# An antibody Fv against a DUF2492 family protein

The surface this antibody covers is made of helical segments and neighbouring loops, where charged side chains mingle with small and hydrophobic ones. It belongs to a DUF2492 family protein from Motilimonas. All structures and binding changes here are computed, not measured.

Target sequence: MSNKVHVHDVLNMMSQSAEQYSTDSLIAAMQRTFGEDAQYRSCSQQGMDAAQAVSFLKGKGKFEGDDSGFTRKAGDTCSHS

Starting Fv: VH: QVQLQQSDAELVKPGASVKISCKASGYTSRDLFIHWVKQKPEQGLEWIGYILIYSGSTKYNEKFKGKATLTADKSSSTAYMQLNSLTSEDSAVYFCKMSDPGYWGQGTTLTVSS VL: DIVMTQSQKFMSTSLGNRVSVTCKASQNIGNWLAWFQQKPGQSPKTLIYSASKRHSGVPDRFTGSGSGTDFTLTINNVQSEDLAEYFCQQHFFYPYTFGGGTKLEIK

Backbone model:
Amino acid sequence: MSNKVHVHDVLNMMSQSAEQYSTDSLIAAMQRTFGEDAQYRSCSQQGMDAAQAVSFLKGKGKFEGDDSGFTRKAGDTCSHS
Amino acid sequence: QVQLQQSDAELVKPGASVKISCKASGYTSRDLFIHWVKQKPEQGLEWIGYILIYSGSTKYNEKFKGKATLTADKSSSTAYMQLNSLTSEDSAVYFCKMSDPGYWGQGTTLTVSS
Amino acid sequence: DIVMTQSQKFMSTSLGNRVSVTCKASQNIGNWLAWFQQKPGQSPKTLIYSASKRHSGVPDRFTGSGSGTDFTLTINNVQSEDLAEYFCQQHFFYPYTFGGGTKLEIK
Repeated sequence: MSNKVHVHDVLNMMSQSAEQYSTDSLIAAMQRTFGEDAQYRSCSQQGMDAAQAVSFLKGKGKFEGDDSGFTRKAGDTCSHS
Repeated sequence: QVQLQQSDAELVKPGASVKISCKASGYTSRDLFIHWVKQKPEQGLEWIGYILIYSGSTKYNEKFKGKATLTADKSSSTAYMQLNSLTSEDSAVYFCKMSDPGYWGQGTTLTVSS
Repeated sequence: DIVMTQSQKFMSTSLGNRVSVTCKASQNIGNWLAWFQQKPGQSPKTLIYSASKRHSGVPDRFTGSGSGTDFTLTINNVQSEDLAEYFCQQHFFYPYTFGGGTKLEIK
């Protein structure tokens, strides 16, 4: 059974690190933290792999910066969609 | 400083398989993703998928599932793409690339001829 | 899949001119877009990432602009070495997709 990880847990992981991410490095960090087979969910979507979860968060505007170094957007802690 | 060196051009018969390599050097991060791209003159560029070299984690464009198999040798920082059941539609130049930083290999030309 | 459209397949210009290469996404992709240059017989090179950020070593005469669905690569003061094909690529959603390319000729 894959661990079901809320996308908010991904945002929390990003906030607990000084690291800035690319799309690829965030996927790698998620897989190291939550497991390579982890499934991701939000309030509106389930069964995402790590790459799909990052795309979901891009679509929700949850990142600040660019693909050479982005972080979680400050002040956004609610997850409803 | 980062370099992606691909294996030499291949000339093969329909129905065969081929394995193309991409060796990364000058790279210091352990999060090495190698993306693969197919280029045909009239069909442009198509993203095939990626592999994370050190874990072997992959993601495929659905169009290439069953056609392409991505593997890696983490000790040599080398990614491999195997293409199976070759047809003339597989004749193309195949590139490996990194997205961040954005470096490209020199390309590997595959010619499938009867 | 997100379709990336470069409506001009060929463009001609003269040395020193300004040209603009356009790229349109079939849906909003924010700024998750890159531009590549491919000279004849060579592999592509990254010019622009995140819609507007120049990659290391890219001359200032290359600028990227736009967000959402409409993107532009502008080449100021065109040089002879700019003879190439130019591609956009989105990396917002999988599978990643490329525009069809724009070939720049210099008269």

Binder residues are marked HC (heavy chain) or LC (light chain), and unmarked residues are the target's. Numbering runs sequentially along each chain. Each step starts from the best design so far and is compared with it.

## The Asp24–Arg32 helix and the Lys58 patch

HC Asp31, in CDR-H1, lies against Ala28 and forms a salt bridge with Arg32. Can HC D31Y be regarded as beneficial? No, it is predicted to be very detrimental. The tyrosine rests on Ser25 and Ala28, but that packing apparently cannot replace the charge pair.

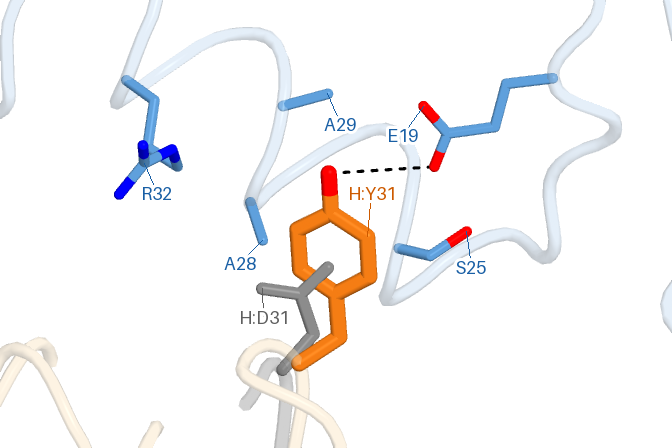
HC D31Y near Ala28 and Arg32, with the old side chain gray, the new one orange and target residues blue. Only one of the repeated predictions is pictured each time, with dashes for its possible hydrogen bonds; only those that persist from model to model count as bonds in the text.

HC D31W replaces the same partner of Arg32, while LC K53N changes a CDR-L2 lysine lying against Asp66. Does the pair help or harm binding? It harms predicted binding greatly. The variant cannot be placed reliably on the target, so its contacts are unknown. Removing a complementary charge at each site is a plausible cause.

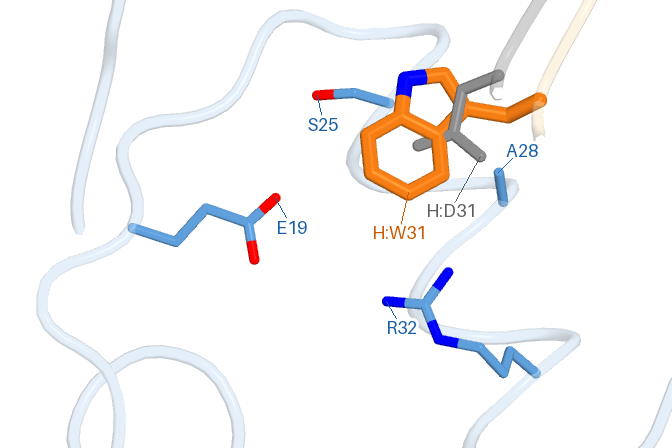
HC D31W near Ser25, Ala28 and Arg32.

HC Phe33, in CDR-H1, covers Asp24, Ile27 and Ala28; LC Trp32, in CDR-L1, meets Lys58, Phe63, Asp67 and Phe70. Is weaker binding expected with HC F33I plus LC W32F? Yes, much weaker binding is predicted. The isoleucine keeps only Asp24 and the phenylalanine only Lys58, suggesting too little coverage, though this step cannot divide the blame.

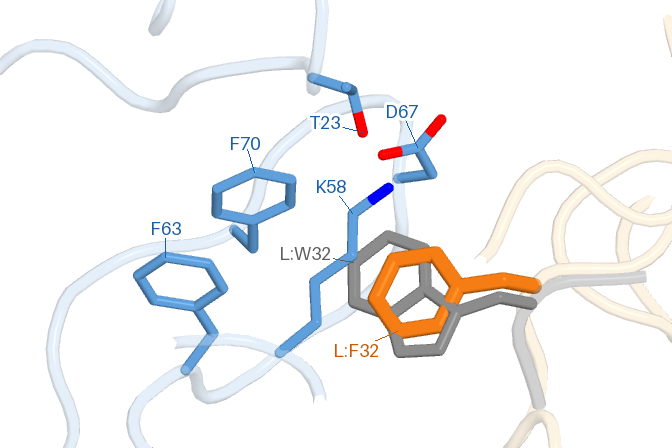
LC W32F near Lys58, Phe63, Asp67 and Phe70.

## Contacts from CDR-L2, CDR-H2 and CDR-H3

LC Ser50, in CDR-L2, hydrogen bonds to the backbone of Asp67. Is the Fv expected to bind better with LC S50N? Yes, it is predicted to bind better, and the mutation is kept. Asparagine preserves the bond and also leans on Asp66, so its extra reach probably suits this polar loop.

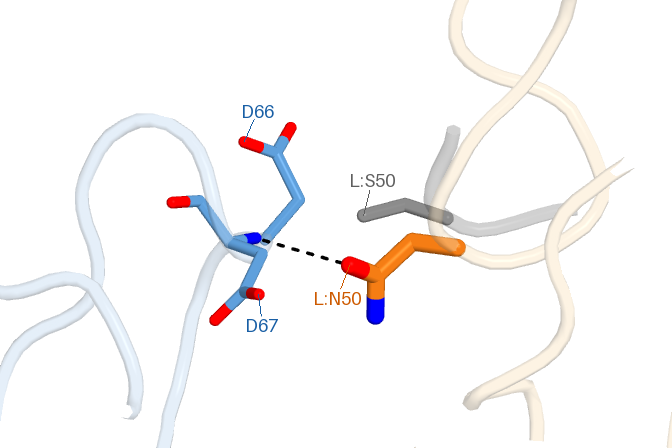
LC S50N beside Asp66 and Asp67.

HC Ser57, in CDR-H2, hydrogen bonds to Gln31. True or false: HC S57T would boost modelled affinity. False; predicted affinity drops sharply. Threonine keeps the bond and adds packing on Gln31, yet LC Tyr49 loses its packing on Asp66 and Asp67 and its bond to Ser68. The added methyl may shift the whole Fv, since the local contacts explain no loss.

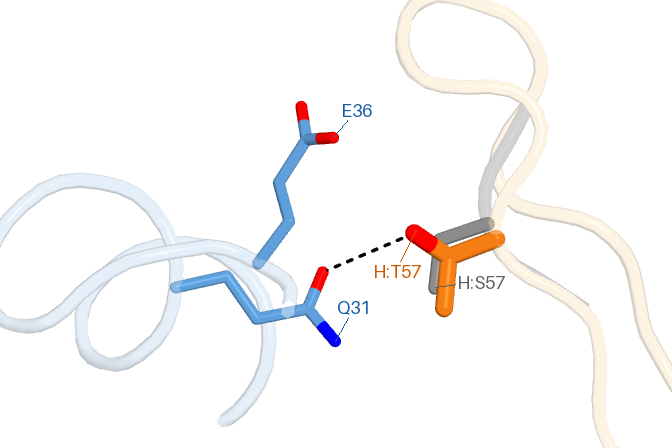
HC S57T near Gln31 and Glu36.

HC Ser99, in CDR-H3, grazes Asp24, and LC Tyr96, in CDR-L3, brushes Thr23 and Lys58. Does HC S99V with LC Y96P enhance computed binding? No, it greatly reduces predicted binding. Valine only skims Asp24 and Asp67, proline makes no lasting contact, and LC Tyr49 leaves Asp67. Proline might distort its loop, but either mutation could be responsible.

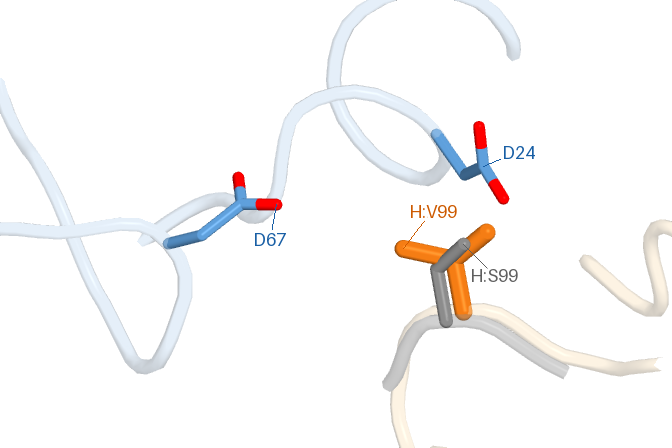
HC S99V near Asp24 and Asp67.

Can HC S99E, a lone change to that serine at the edge of Asp24, be regarded as beneficial? No, it is modelled as detrimental. Glutamate likewise just grazes Asp24, and LC Tyr49 loses Asp66. The long side chain may fit poorly, though the contacts offer little explanation.

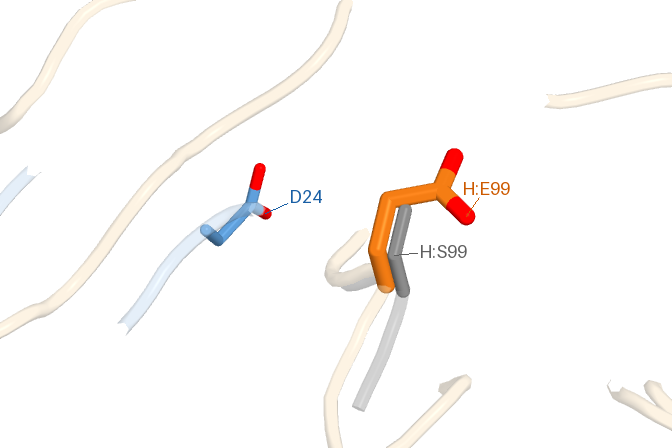
HC S99E beside Asp24.

## Aromatic side chains of CDR-H1, CDR-L1 and CDR-L3

HC Phe33 spans Asp24, Ile27 and Ala28. Does HC F33I alone help or harm? It does severe harm in the prediction. Isoleucine reaches Asp24 and Ile27 but misses Ala28. Being hydrophobic is evidently not enough; a flat ring seems to cover these helical turns better than a branched chain.

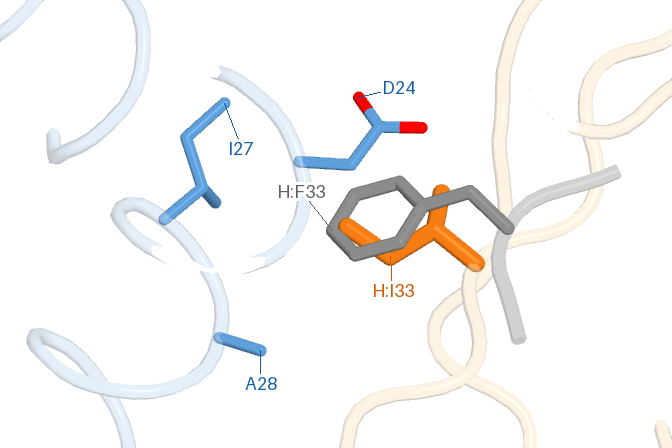
HC F33I against Asp24, Ile27 and Ala28.

LC Phe93, in CDR-L3, rests on Ser55. Is weaker binding expected from LC F93E? No, better binding is predicted, and the mutation joins LC S50N in the best design so far. Glutamate hardly contacts Ser55, while HC Asp100 gains a hydrogen bond to Ser22. Perhaps a bulky ring is a poor partner for this small polar residue, and its removal lets the Fv settle.

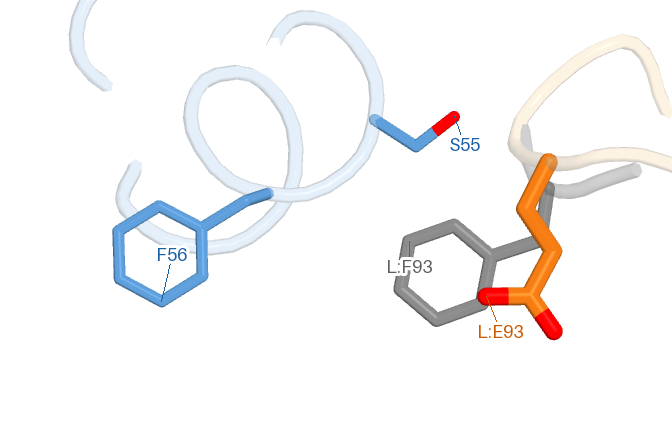
LC F93E near Ser55 and Phe56.

LC Trp32 now lies against Lys58, Asp67 and Phe70. Is the Fv predicted to bind better with LC W32F alone? No, it is expected to bind far worse. Only the Lys58 contact survives. LC Tyr49 and LC Asn50 also lose Asp66, and LC Tyr49 loses its bond to Ser68. The broad indole probably both fills this patch and steadies its neighbours.

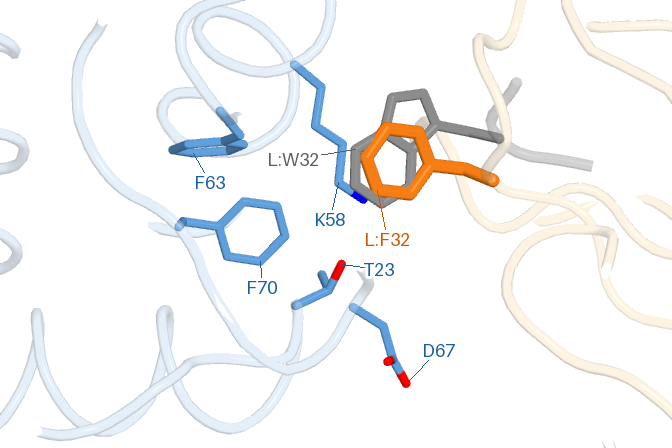
LC W32F among Lys58, Asp67 and Phe70.

HC Phe33 still covers Asp24, Ile27 and Ala28, and LC Trp32 the Lys58 patch. True or false: HC F33I plus LC W32F would boost predicted affinity in this background. False; computed affinity falls steeply. Contacts with Ala28, Asp67 and Phe70 vanish at the mutated positions. New packing elsewhere, including HC Ser55 on Glu36 and LC Tyr94 on Ile27, apparently cannot compensate.

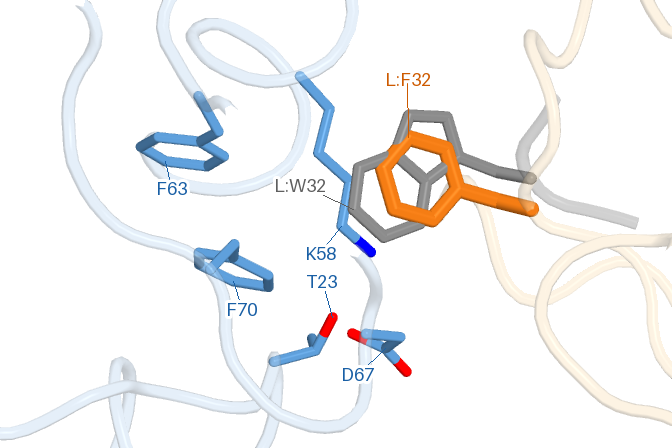
LC W32F near Lys58, Phe63 and Phe70.

LC Glu93 only brushes Ser55. Does LC E93S enhance modelled binding? No, predicted binding is essentially unaltered, and glutamate stays. Serine makes equally light contact, which suggests that the earlier gain comes from shedding the ring rather than adding a charge.

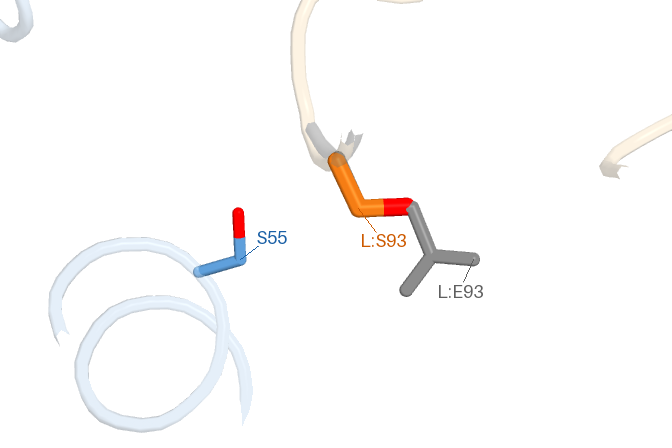
LC E93S beside Ser55.

## Around Ala28, Ala51 and the Asp66–Ser68 loop

HC Phe33 lies across Asp24, Ile27 and Ala28, while HC Tyr50, in CDR-H2, skims Ile27 and Ala51. Can HC F33Y with HC Y50L be regarded as beneficial? No, the pair is predicted to be highly detrimental. The new tyrosine keeps only Asp24, leucine finds no stable contact, and HC Lys59 leaves Ala51. An awkward hydroxyl or the missing neighbouring ring could be the cause.

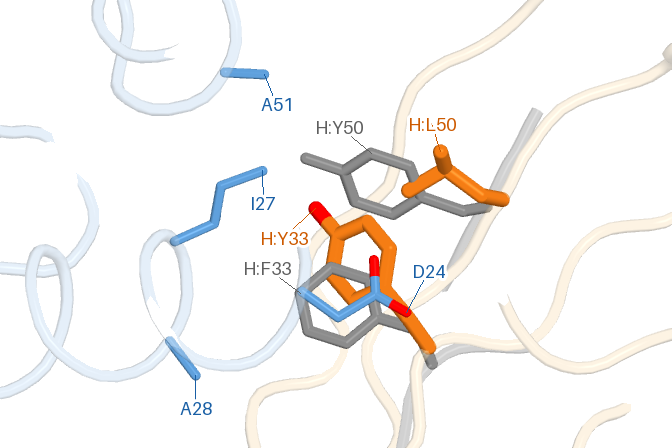
HC F33Y and HC Y50L near Asp24, Ile27, Ala28 and Ala51.

HC D31Q replaces the salt-bridge partner of Arg32, and HC F33I the ring over Ile27 and Ala28. Do they help or harm? They badly harm modelled binding. No dependable arrangement of the complex emerges. HC F33I is costly by itself, so glutamine's share is unknown.

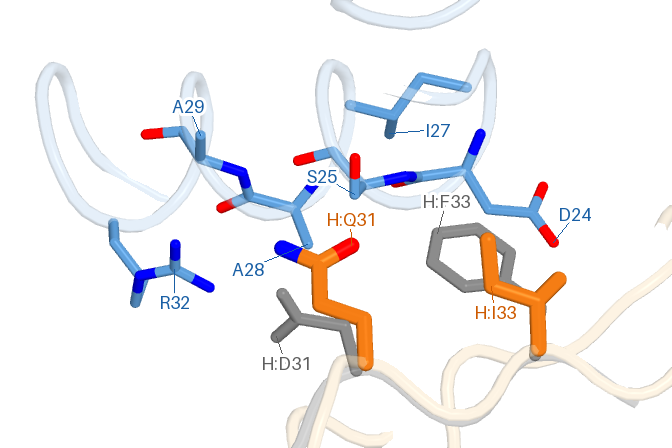
HC F33I and HC D31Q, overlaid on the earlier design's pose, near Asp24, Ile27, Ala28 and Arg32.

LC Lys53 lies against Asp66, and LC Tyr94, in CDR-L3, against Ala51. Is weaker binding expected with LC K53Y plus LC Y94Q? Yes, weaker binding is predicted. The new tyrosine still meets Asp66, but glutamine scarcely reaches Ala51, which HC Lys59 also leaves. Lost positive charge, thinner cover on Ala51, or both may account for it.

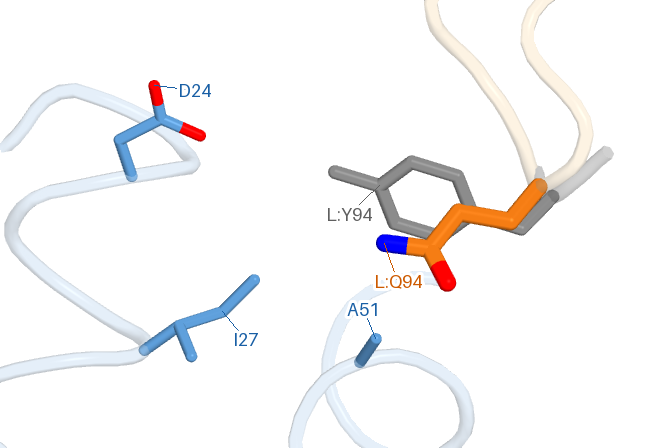
LC Y94Q near Ile27 and Ala51.

HC Arg30, in CDR-H1, presses against Arg32 despite their like charges. Is the Fv expected to bind better with HC R30W? No, predicted binding is much worse. Tryptophan settles on Ala28 and Arg32, but HC Asp31 loses both its packing on Ala28 and its salt bridge. Relieving the repulsion seems worth less than the charge pair that the indole appears to displace.

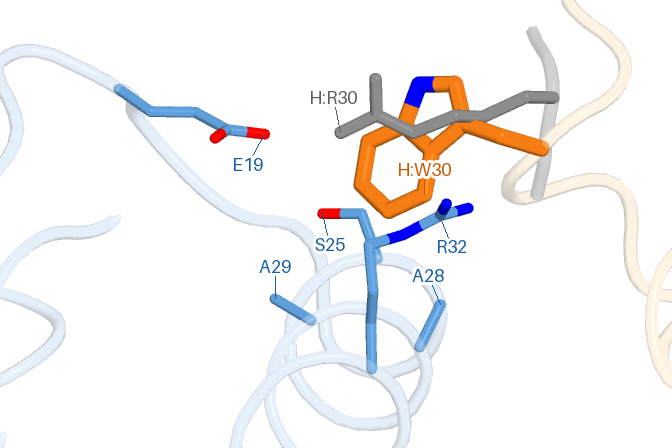
HC R30W near Ala28 and Arg32.

HC Tyr54, in CDR-H2, has no consistent target contact, whereas HC Phe33 covers Asp24, Ile27 and Ala28. True or false: HC F33I with HC Y54F would boost computed affinity. False; expected affinity goes far down. HC Phe54 makes no lasting contact either, and isoleucine again misses Ala28. Despite some added packing elsewhere, HC F33I probably suffices to explain the loss.

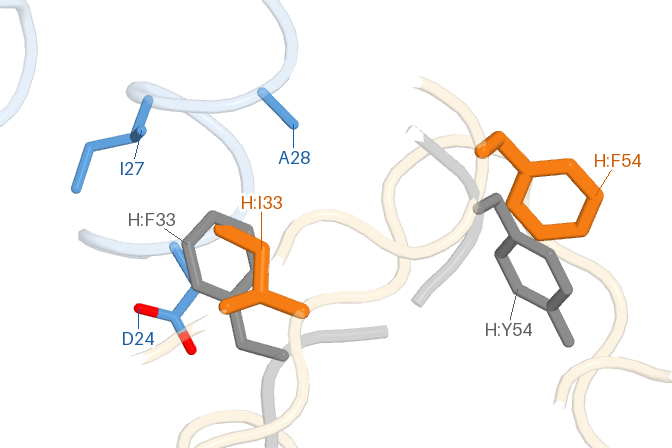
HC F33I and HC Y54F, with Asp24, Ile27 and Ala28.

HC Ser99 grazes Asp24; the framework residue LC Tyr49 lies along Asp66, Asp67 and Ser68 and hydrogen bonds to Ser68. Does HC S99D with LC Y49I enhance modelled binding? Yes, it enhances predicted binding, and both mutations are kept. Isoleucine rests on Asp67 and Ser68, LC Lys53 now bonds to Ser68, and LC Trp32 regains Phe63, although HC Asp100 loses its bond to Ser22. A smaller side chain may let the light chain sit closer. The new aspartate lies near Asp24, a like charge, so its role is unexplained, and neither mutation can take the credit alone.

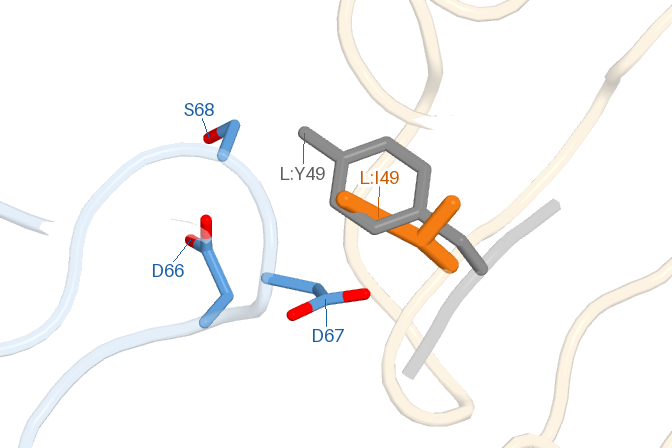
LC Y49I beside Asp66, Asp67 and Ser68.

## The whole interface

The best design overall carries LC S50N, LC F93E, HC S99D and LC Y49I. It is predicted to bind far better than the starting Fv, with a confidently modelled interface.

Final Fv: VH: QVQLQQSDAELVKPGASVKISCKASGYTSRDLFIHWVKQKPEQGLEWIGYILIYSGSTKYNEKFKGKATLTADKSSSTAYMQLNSLTSEDSAVYFCKMDDPGYWGQGTTLTVSS VL: DIVMTQSQKFMSTSLGNRVSVTCKASQNIGNWLAWFQQKPGQSPKTLIINASKRHSGVPDRFTGSGSGTDFTLTINNVQSEDLAEYFCQQHFEYPYTFGGGTKLEIK

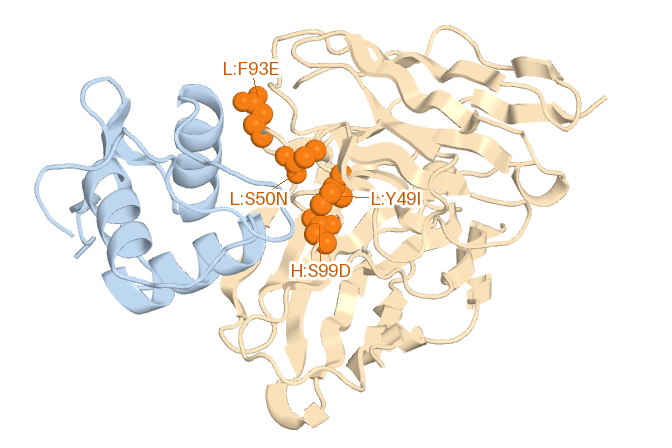
The final complex, with the target pale blue, the binder pale orange and side chains that differ from the start as orange spheres.

On the Asp24–Arg32 helix, the predictions favor aspartate at HC 31 to pair with Arg32, phenylalanine at HC 33 to span Asp24, Ile27 and Ala28, and a small serine at HC 57 bonding to Gln31. Across Lys58, Phe63, Asp67 and Phe70 they favor the full breadth of tryptophan at LC 32.

The acidic Asp66–Ser68 loop is best met, in these models, by asparagine at LC 50, with LC Lys53 salt-bridged to Asp66. Isoleucine at LC 49 and aspartate at HC 99 are supported only as a pair, and LC 93 fares better polar than as phenylalanine.

The predictions argue against trimming the rings at HC 33 and LC 32, placing bulky aromatics at HC 30 or HC 31, branching HC 57, or using glutamate at HC 99. Added packing appears to be a poor trade when it disturbs the contacts that carry the interface.